A proline on one of the target's helices sat beneath a cluster of nonpolar binder side chains, next to a surface rich in acidic residues. The target was an Immunity protein 30 domain-containing protein from Enterobacterales, and the binder was an 83-residue minibinder. All structures and binding effects described here were computed, and none was measured.

Target sequence: MYKEFDLCITDFSNDNEPGDYWYDCGIVECSRILSKFNELDWSNLFDVLEHKSIFWKIRLVECLGDLKNSHELNIILTLIDTDDYDLFISCVDSLRSIGSHSLSEDDLNKINDKIYHLEQNASLPVKSVLDSFSHKFKRK

Starting binder: DLEAFFTYDDFLRFLREASGPMRRARRRVREIFGRLMGGDPDERMDERSFRERAEEHGIELDEDEELFIRVFFEEMRRRRRRR

Structure prediction before any mutation:
């Protein structure tokens, strides 16, 4: 299934503006393929991540968040350690969907510190997503 | 409470900017705005009028859809203040 996923996602991985079809249809189609992944498929995906473009990684993370398995969480935690603004934000949004109760306190602190730094110059849509994550995981 | 008027084109421009970061609500919210405003691109609405029309059409919003729409209205209010 990995090759089928790669073929599905590649046409949308050329830049950071994948278009209306991606957001309306492409994410659903590629997520359906991920839902059929066996352990070998996930292993293959994890092994190739570092060789993929930043745009491919962003499209992948946009397909994550609702699979309800440890593999999607592990991929997001690997990719969230990035200097790329768009990849980090996409990872935060997908973690928000997973319900990040399995995140360590150290991971949460690192993520929230970076959110604080980044949201100073963020657009209103981005700031709102980042604030939603921080509020959800700072229950005081 | 500052009212800001917007058109369907204002929404479509915002949608492009918000599609990545707010992708989870995008499809449903695009459907809603298309249904309520897509027939007249020159129509100007404010938040109150939009919400009244949505209620008249029996539209109920989940948490992510409500966040998207509130962010859109806040962006429209910010643009009004800058002018």
């Amino acid at each position: 299934m990995y090759k089928e996923f790669d073929l599905c996602i590649t046409d949308f991985s050329n830049d950071n503006e994948p278009g209306d079809y991606w957001y309306d249809c492409g994410i659903v189609e590629c997520s359906r393929i991920l839902s059929k992944f066996n352990e070998l498929d996930w292993s293959n995906l994890f092994d190739v991540l570092e060789h993929k473009s930043i745009f491919w990684k962003i499209r992948l993370v946009e397909c994550l968040g609702d699979l309800k398995n440890s593999h999607e969480l592990n991929i997001i935690l690997t990719l969230i350690d990035t200097d790329d603004y768009d990849l980090f934000i996409s990872c935060v949004d997908s973690l928000r969907s997973i319900g990040s109760h399995s995140l360590s306190e150290d991971d949460l602190n690192k993520i929230n510190d970076k959110i604080y730094h980044l949201e100073q110059n963020a657009s209103l849509p981005v700031k709102s997503v980042l604030d939603s994550f921080s509020h959800k995981f700072k229950r005081k | 409470d500052l009212e800001a008027f917007f058109t369907y084109d204002d929404f479509l421009r915002f949608l492009r900017e918000a599609s990545g970061p707010m992708r989870r609500a995008r499809r449903r919210v695009r459907e809603i705005f298309g249904r309520l405003m897509g027939g007249d691109p020159d129509e100007r609405m404010d938040e109150r009028s939009f919400r009244e029309r949505a209620e008249e059409h029996g539209i109920e919003l989940d948490e992510d859809e409500e966040l998207f729409i509130r962010v859109f209205f806040e962006e429209m209010r910010r643009r009004r203040r800058r002018r």

That proline, the target's Pro125, was covered by the binder's Phe14, Ala18, Pro21, Met22 and Val71. From binder helix 2, Arg23, Arg24, Arg26 and Arg30 reached into the acidic surface formed by the target's Asp20, Asp24, Asp66 and Asp93. Each variant was made from the running best.

## Variant 1: L15R, R78Q

When L15R and R78Q were introduced into the starting design, predicted binding improved. Binder Leu15, in helix 1, had made no stable contact, whereas arginine formed a salt bridge with target Asp24, which lost its bridge to binder Arg30. In helix 4, Gln78 only grazed the target's Leu124, where arginine had packed. Neither mutation was tested alone, and both were carried forward.

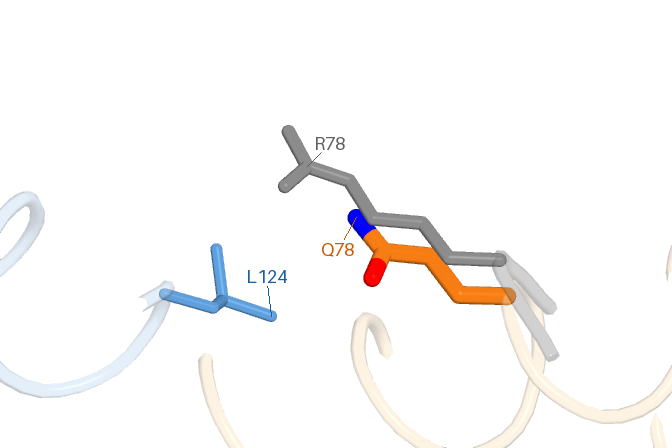
R78Q is shown with the old side chain in gray, the new one in orange and target Leu124 in blue. Only one of the repeated predictions is pictured each time, with dashes for its possible hydrogen bonds; the text follows the consensus of the predictions, so the two can differ.

## Variant 2: R24L, R27P, E63R, L67V

The variant with R24L, R27P, E63R and L67V showed a large loss in predicted affinity. It could not be placed reliably on the target. Binder Arg24 had paired with target Asp66 and Asp93, which leucine cannot do, and E63R reversed a charge facing target Lys136. Either could have hurt, as could the proline in helix 2 or the smaller side chain at binder position 67.

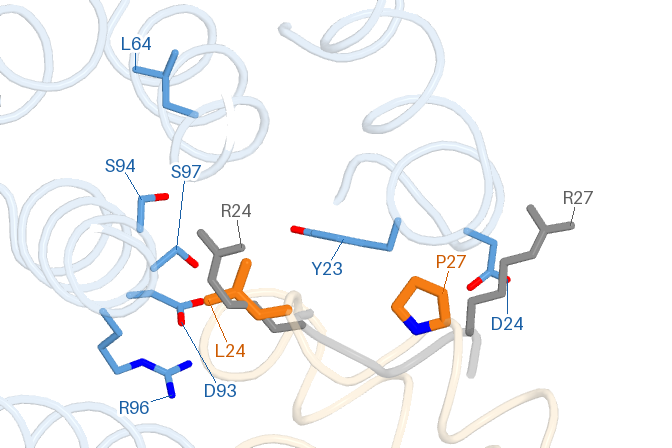
R24L and R27P are shown with target residues including Asp24, Asp93 and Ser94.

## Variant 3: R15L, S19G, P21A, R80A

The set R15L, S19G, P21A and R80A roughly matched the running best in predicted binding. Binder position 15 lost its bridge to target Asp24, and Ala21 kept target Pro125 but released Val126. Position 80 made no lasting contact either way. Meanwhile, the backbone of binder loop residues Gly20 and Met22 gained hydrogen bonds to target Tyr23 and Asp93, perhaps offsetting the losses. The set was not kept.

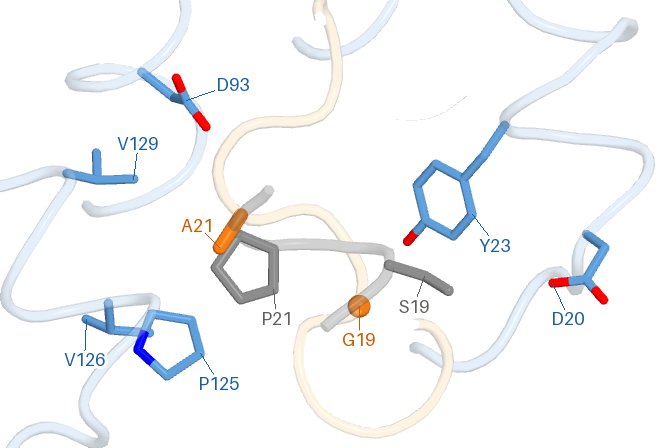
P21A and S19G are shown with target residues including Tyr23, Pro125 and Val126.

## Variant 4: R26K, E63T

Introducing R26K and E63T greatly weakened modelled binding. Binder Arg26 had bridged both Asp20 and Asp24 on the target, while lysine, with its smaller charged group, held only Asp20. Binder Thr63 lost the bridge to target Lys136. Losing these pairs plausibly explained the drop, even though binder Arg30 regained target Asp24.

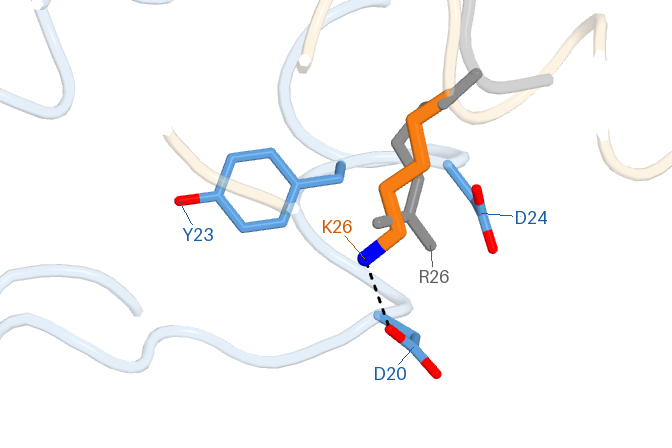
R26K is shown with target Asp20, Tyr23 and Asp24.

## Variant 5: R15P, L67F

R15P with L67F gave a steep loss in computed affinity, and no dependable complex emerged. Proline removed the charge that had paired with target Asp24 and may have distorted binder helix 1. Binder Leu67 had only brushed target Arg96, Ser128 and Ser132, so its contacts said little about whether phenylalanine would fit.

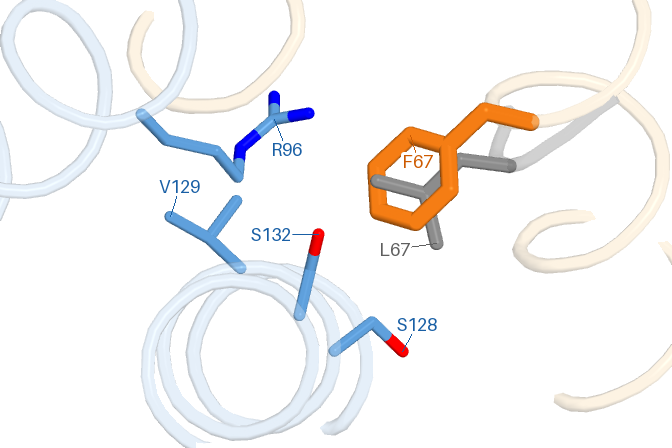
L67F is shown with target Arg96, Ser128, Val129 and Ser132.

## Variant 6: R16G, V71R

The pair R16G and V71R was predicted to fall far short of the running best. Its binding mode was uncertain. Binder Val71 had rested on target Leu124 and Pro125, a nonpolar patch likely to suit a long, charged side chain poorly. Binder Arg16 had hardly touched the target, but glycine could have loosened helix 1.

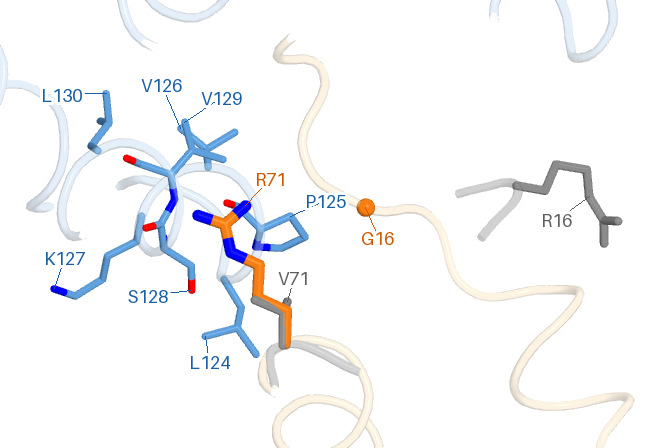
V71R and R16G are laid onto the earlier design's pose, with target residues Leu124 through Leu130.

## Variant 7: A4D, D10E, R15L, G20P

With A4D, D10E, R15L and G20P introduced, predicted binding weakened. Binder positions 4 and 10 stayed out of steady contact, while Pro20 packed against target Tyr23 more closely than glycine had. The bridges from binder Arg15 to target Asp24 and from binder Glu63 to target Lys136 disappeared, although binder Arg30 picked up Asp24. R15L had been tolerated in variant 3, so it was not an obvious sole cause.

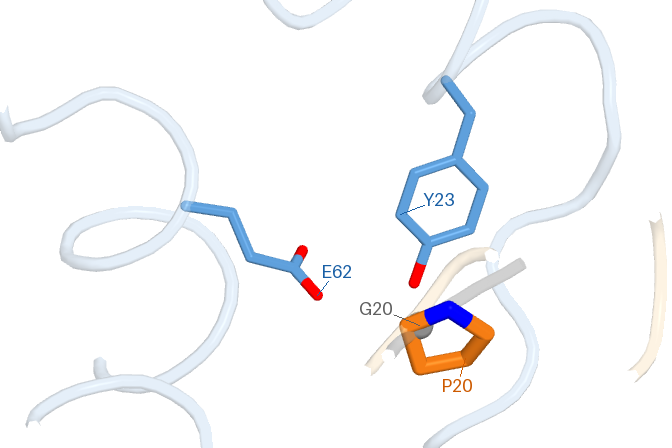
G20P is shown with target Tyr23 and Glu62.

## Variant 8: G20L, R23D, R26H, E63M

The variant carrying G20L, R23D, R26H and E63M suffered a large predicted loss in affinity, with no trustworthy placement. Binder Arg23 had nestled among target Tyr23, Glu62, Ser90 and Asp93, so an aspartate there would probably be repelled by the two acids. R26H and E63M removed further salt-bridging side chains, and G20L added bulk to the loop.

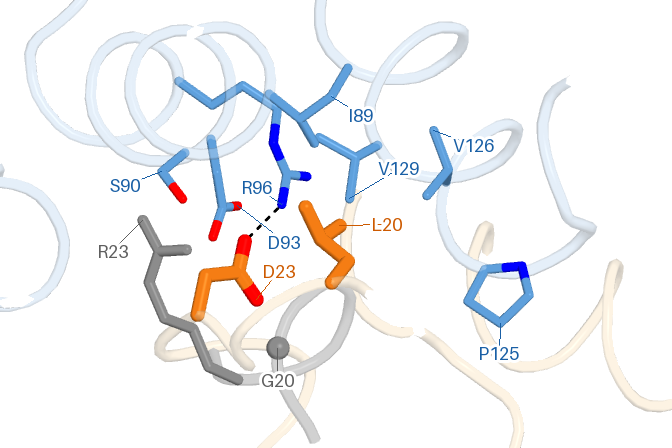
R23D and G20L are shown with target residues including Ser90, Asp93 and Pro125.

## Variant 9: R24N, E74W

R24N and E74W together were computed to underperform the running best by a wide margin. The bound arrangement was unresolved. Asparagine is neutral and probably too short to replace binder Arg24 among target Asp66, Asp93 and Ser94. Tryptophan may also have crowded target Leu124, where binder Glu74 had lain.

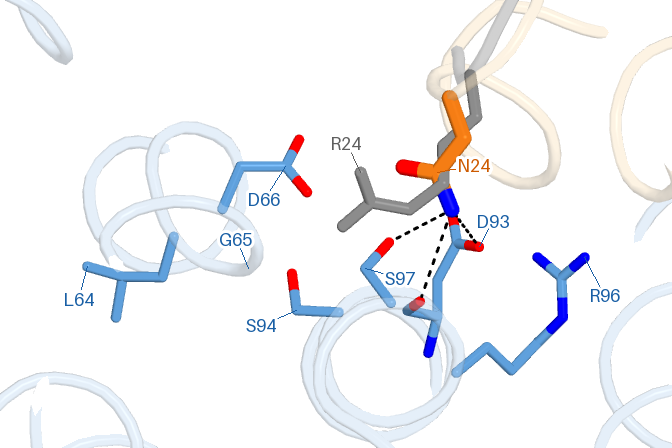
R24N is shown with target residues including Asp66, Asp93 and Ser94.

## Variant 10: S19G, Q78E

Adding S19G and Q78E left predicted binding essentially unchanged. Binder Gly19 made less contact with target Tyr23, but the loop backbone gained the same hydrogen bonds to target Tyr23 and Asp93 as in variant 3. This suggested that glycine let the loop settle differently. Binder position 78 still only skimmed target Leu124. Neither mutation was retained.

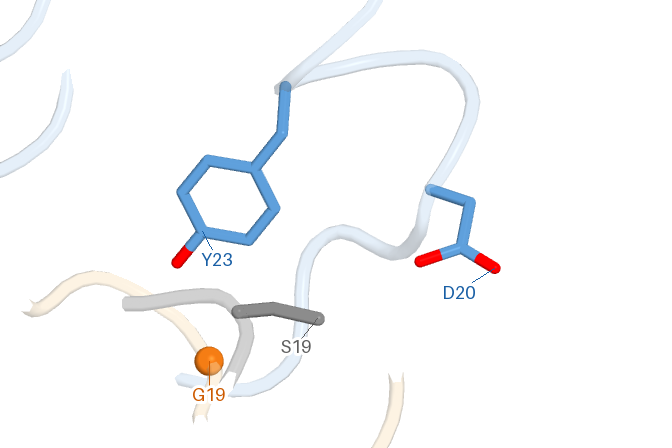
S19G is shown with target Asp20 and Tyr23.

## Variant 11: F14M, V71I

F14M with V71I produced a large loss in modelled affinity and no convincing complex. Binder Phe14 and Val71 had both pressed against target Pro125. Since both replacements were also hydrophobic, shape may have mattered here, either against the target or within the binder's own fold.

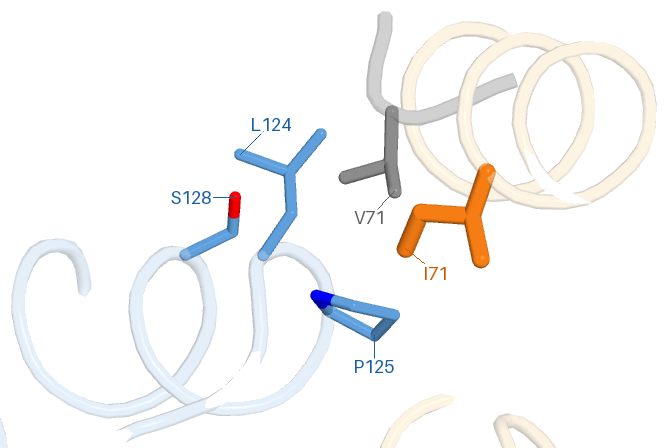
V71I is shown with target Leu124, Pro125 and Ser128.

## Variant 12: F14W, R23N

The combination of F14W and R23N trailed the running best in predicted binding. Binder Trp14 and Ala18 both came away from target Pro125. Binder Asn23 still lay against target Tyr23 and Glu62 and made a backbone hydrogen bond to Asp93, but that aspartate lost its salt bridges to binder positions 23 and 24. Both the nonpolar and the charged contacts had thinned, so either could have been responsible.

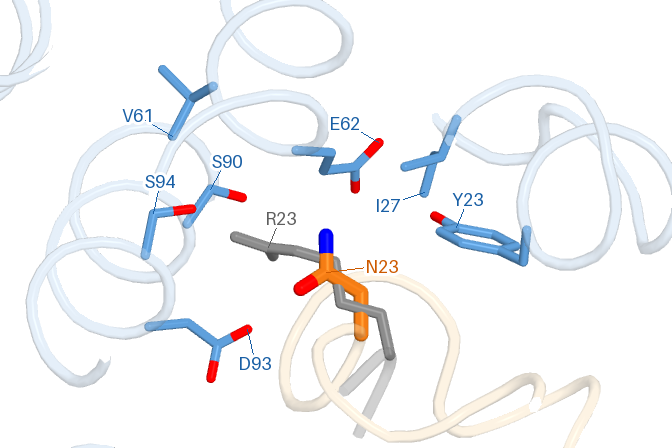
R23N is shown with target residues including Tyr23, Glu62 and Asp93.

## Variant 13: P21A, M22L, R27P, V71A

When P21A, M22L, R27P and V71A went into the running best, predicted binding improved. Binder Ala21 and Leu22 both stayed on target Pro125. The smaller Ala71 drew back from target Leu124 and Pro125, while binder Glu75 came to rest on Leu124. Binder Pro27 gave up a hydrogen bond to the backbone of target Asp24.

These contacts did not clearly explain the gain. The result did suggest that R27P alone had not sunk variant 2. All four mutations were carried forward.

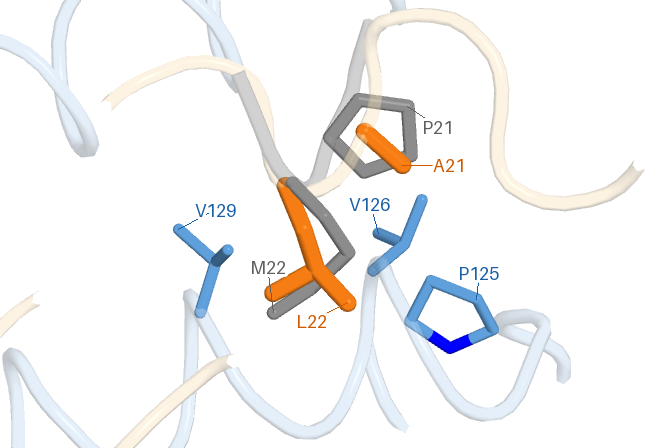
P21A and M22L are shown with target Pro125, Val126 and Val129.

## Variant 14: A18Y, E63R

The A18Y and E63R variant showed a sharp drop in computed affinity. Binder Tyr18 still contacted target Pro125, but Arg63 traded the salt bridge with target Lys136 for a hydrogen bond to Ser132. Losing that charge pair was a plausible cause, though the bulk of tyrosine could not be excluded.

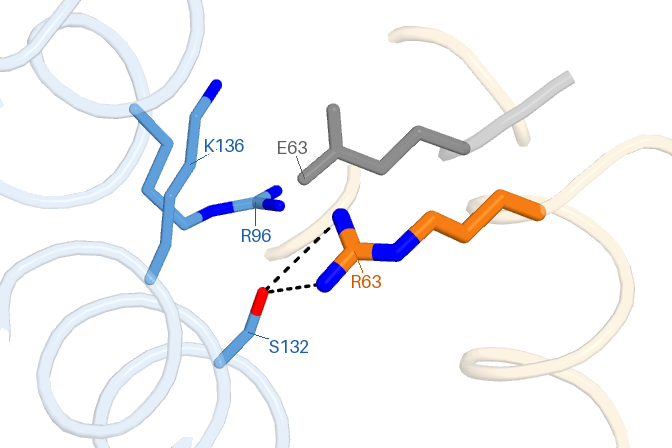
E63R is shown with target Arg96, Ser132 and Lys136.

## Variant 15: R23Y, D64W

R23Y plus D64W stood far below the running best in predicted binding. Binder Tyr23 occupied the arginine's site and hydrogen-bonded to target Asp93, while binder Trp64 lay against target Arg96. Each replaced a salt bridge with a neutral contact. Aromatic packing apparently could not compensate, even with binder Arg24 now bridging to target Asp93.

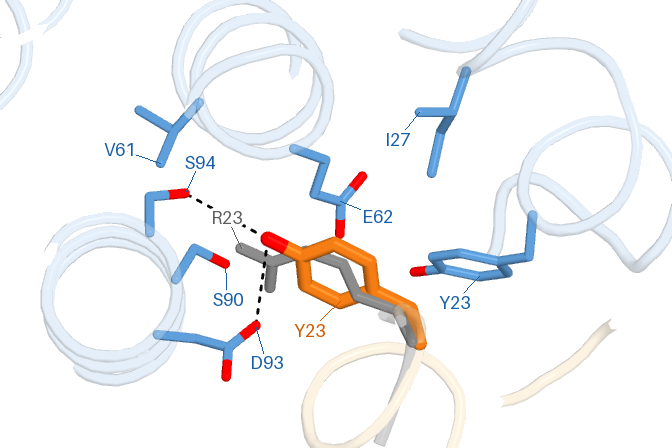
R23Y is shown with target residues including Tyr23, Ile27, Glu62 and Asp93.

## Variant 16: R15E, R23E, R26K, E63F

Introducing R15E, R23E, R26K and E63F severely weakened predicted binding and left no reliable bound structure. Glutamates replaced the binder arginines that had paired with target Asp24 and Asp93, probably turning attraction into repulsion. The other mutations altered the binder's partners for target Asp20 and Lys136.

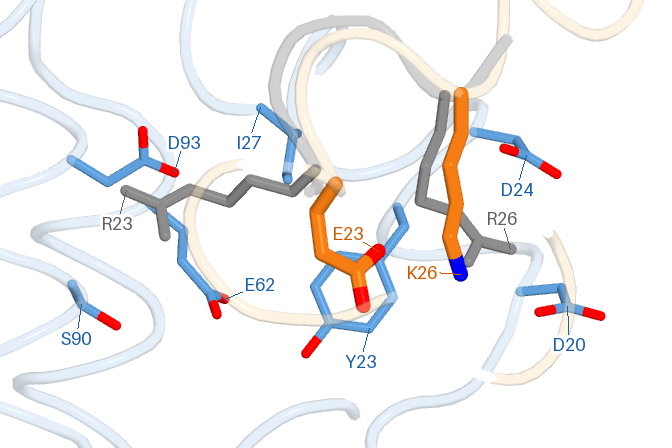
R23E and R26K are laid onto the earlier design's pose, with target residues including Asp20, Asp24 and Asp93.

## Variant 17: S19G, R30K

S19G with R30K brought a gain in predicted affinity. Binder position 19 touched target Tyr23 only lightly before and after. Binder Lys30 dropped the bridge to target Asp24 that Arg30 had by then recovered, and binder Arg23 stopped packing against target Tyr23. These losses did not account for the improvement, and S19G had earlier appeared in two neutral variants. Both mutations were kept.

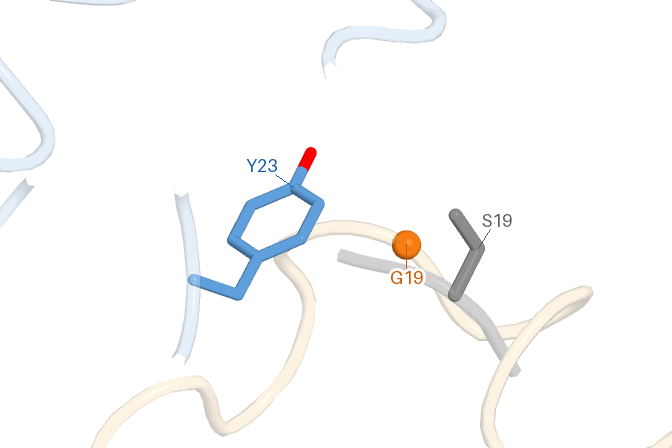
S19G is shown with target Tyr23.

## The overall best and what the target favored

Variant 17 was the overall best, with far better predicted binding than the start and a confidently modelled interface. It carried L15R, S19G, P21A, M22L, R27P, R30K, V71A and R78Q.

Final binder: DLEAFFTYDDFLRFRREAGGALRRARPRVKEIFGRLMGGDPDERMDERSFRERAEEHGIELDEDEELFIRAFFEEMRQRRRRR

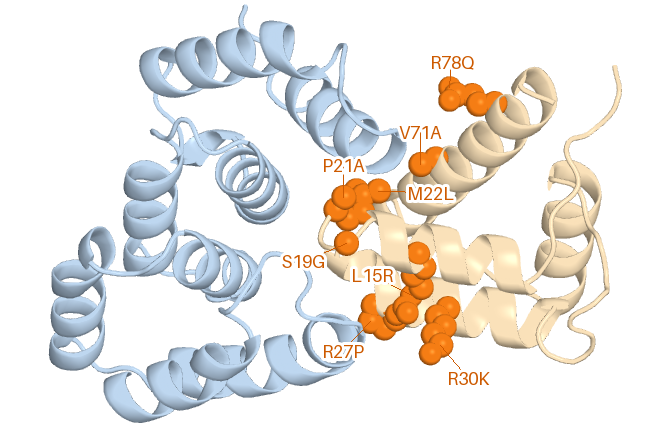
The final complex is shown with the target in pale blue, the binder in pale orange and side chains that differ from the start as orange spheres.

The predictions favored arginines at binder positions 23, 24 and 26, facing the acidic surface. In the final model, Arg23 engaged target Glu62 and Ser94, Arg24 engaged target Asp66 and Ser97, and Arg26 engaged target Asp20 and Tyr23. Binder Arg15 added a seemingly more dispensable bridge to target Asp24. On helix 4, acidic side chains were favored at positions 63 and 64, opposite the target's Lys136 and Arg96.

Around the target's Leu124, Pro125, Val126 and Val129, the predictions favored a close nonpolar fit from binder Phe14, Leu22 and alanines at 18, 21 and 71, flanked by Glu74 and Glu75. The binder loop, with glycines at 19 and 20, offered backbone hydrogen bonds to target Tyr23 and Asp93.

Because mutations always came in groups, these preferences remain inferences. The changes to avoid, going by the predictions, were neutralizing or reversing the charges at binder positions 23, 24, 26, 63 and 64, replacing Phe14, and adding bulk at 18 or 71.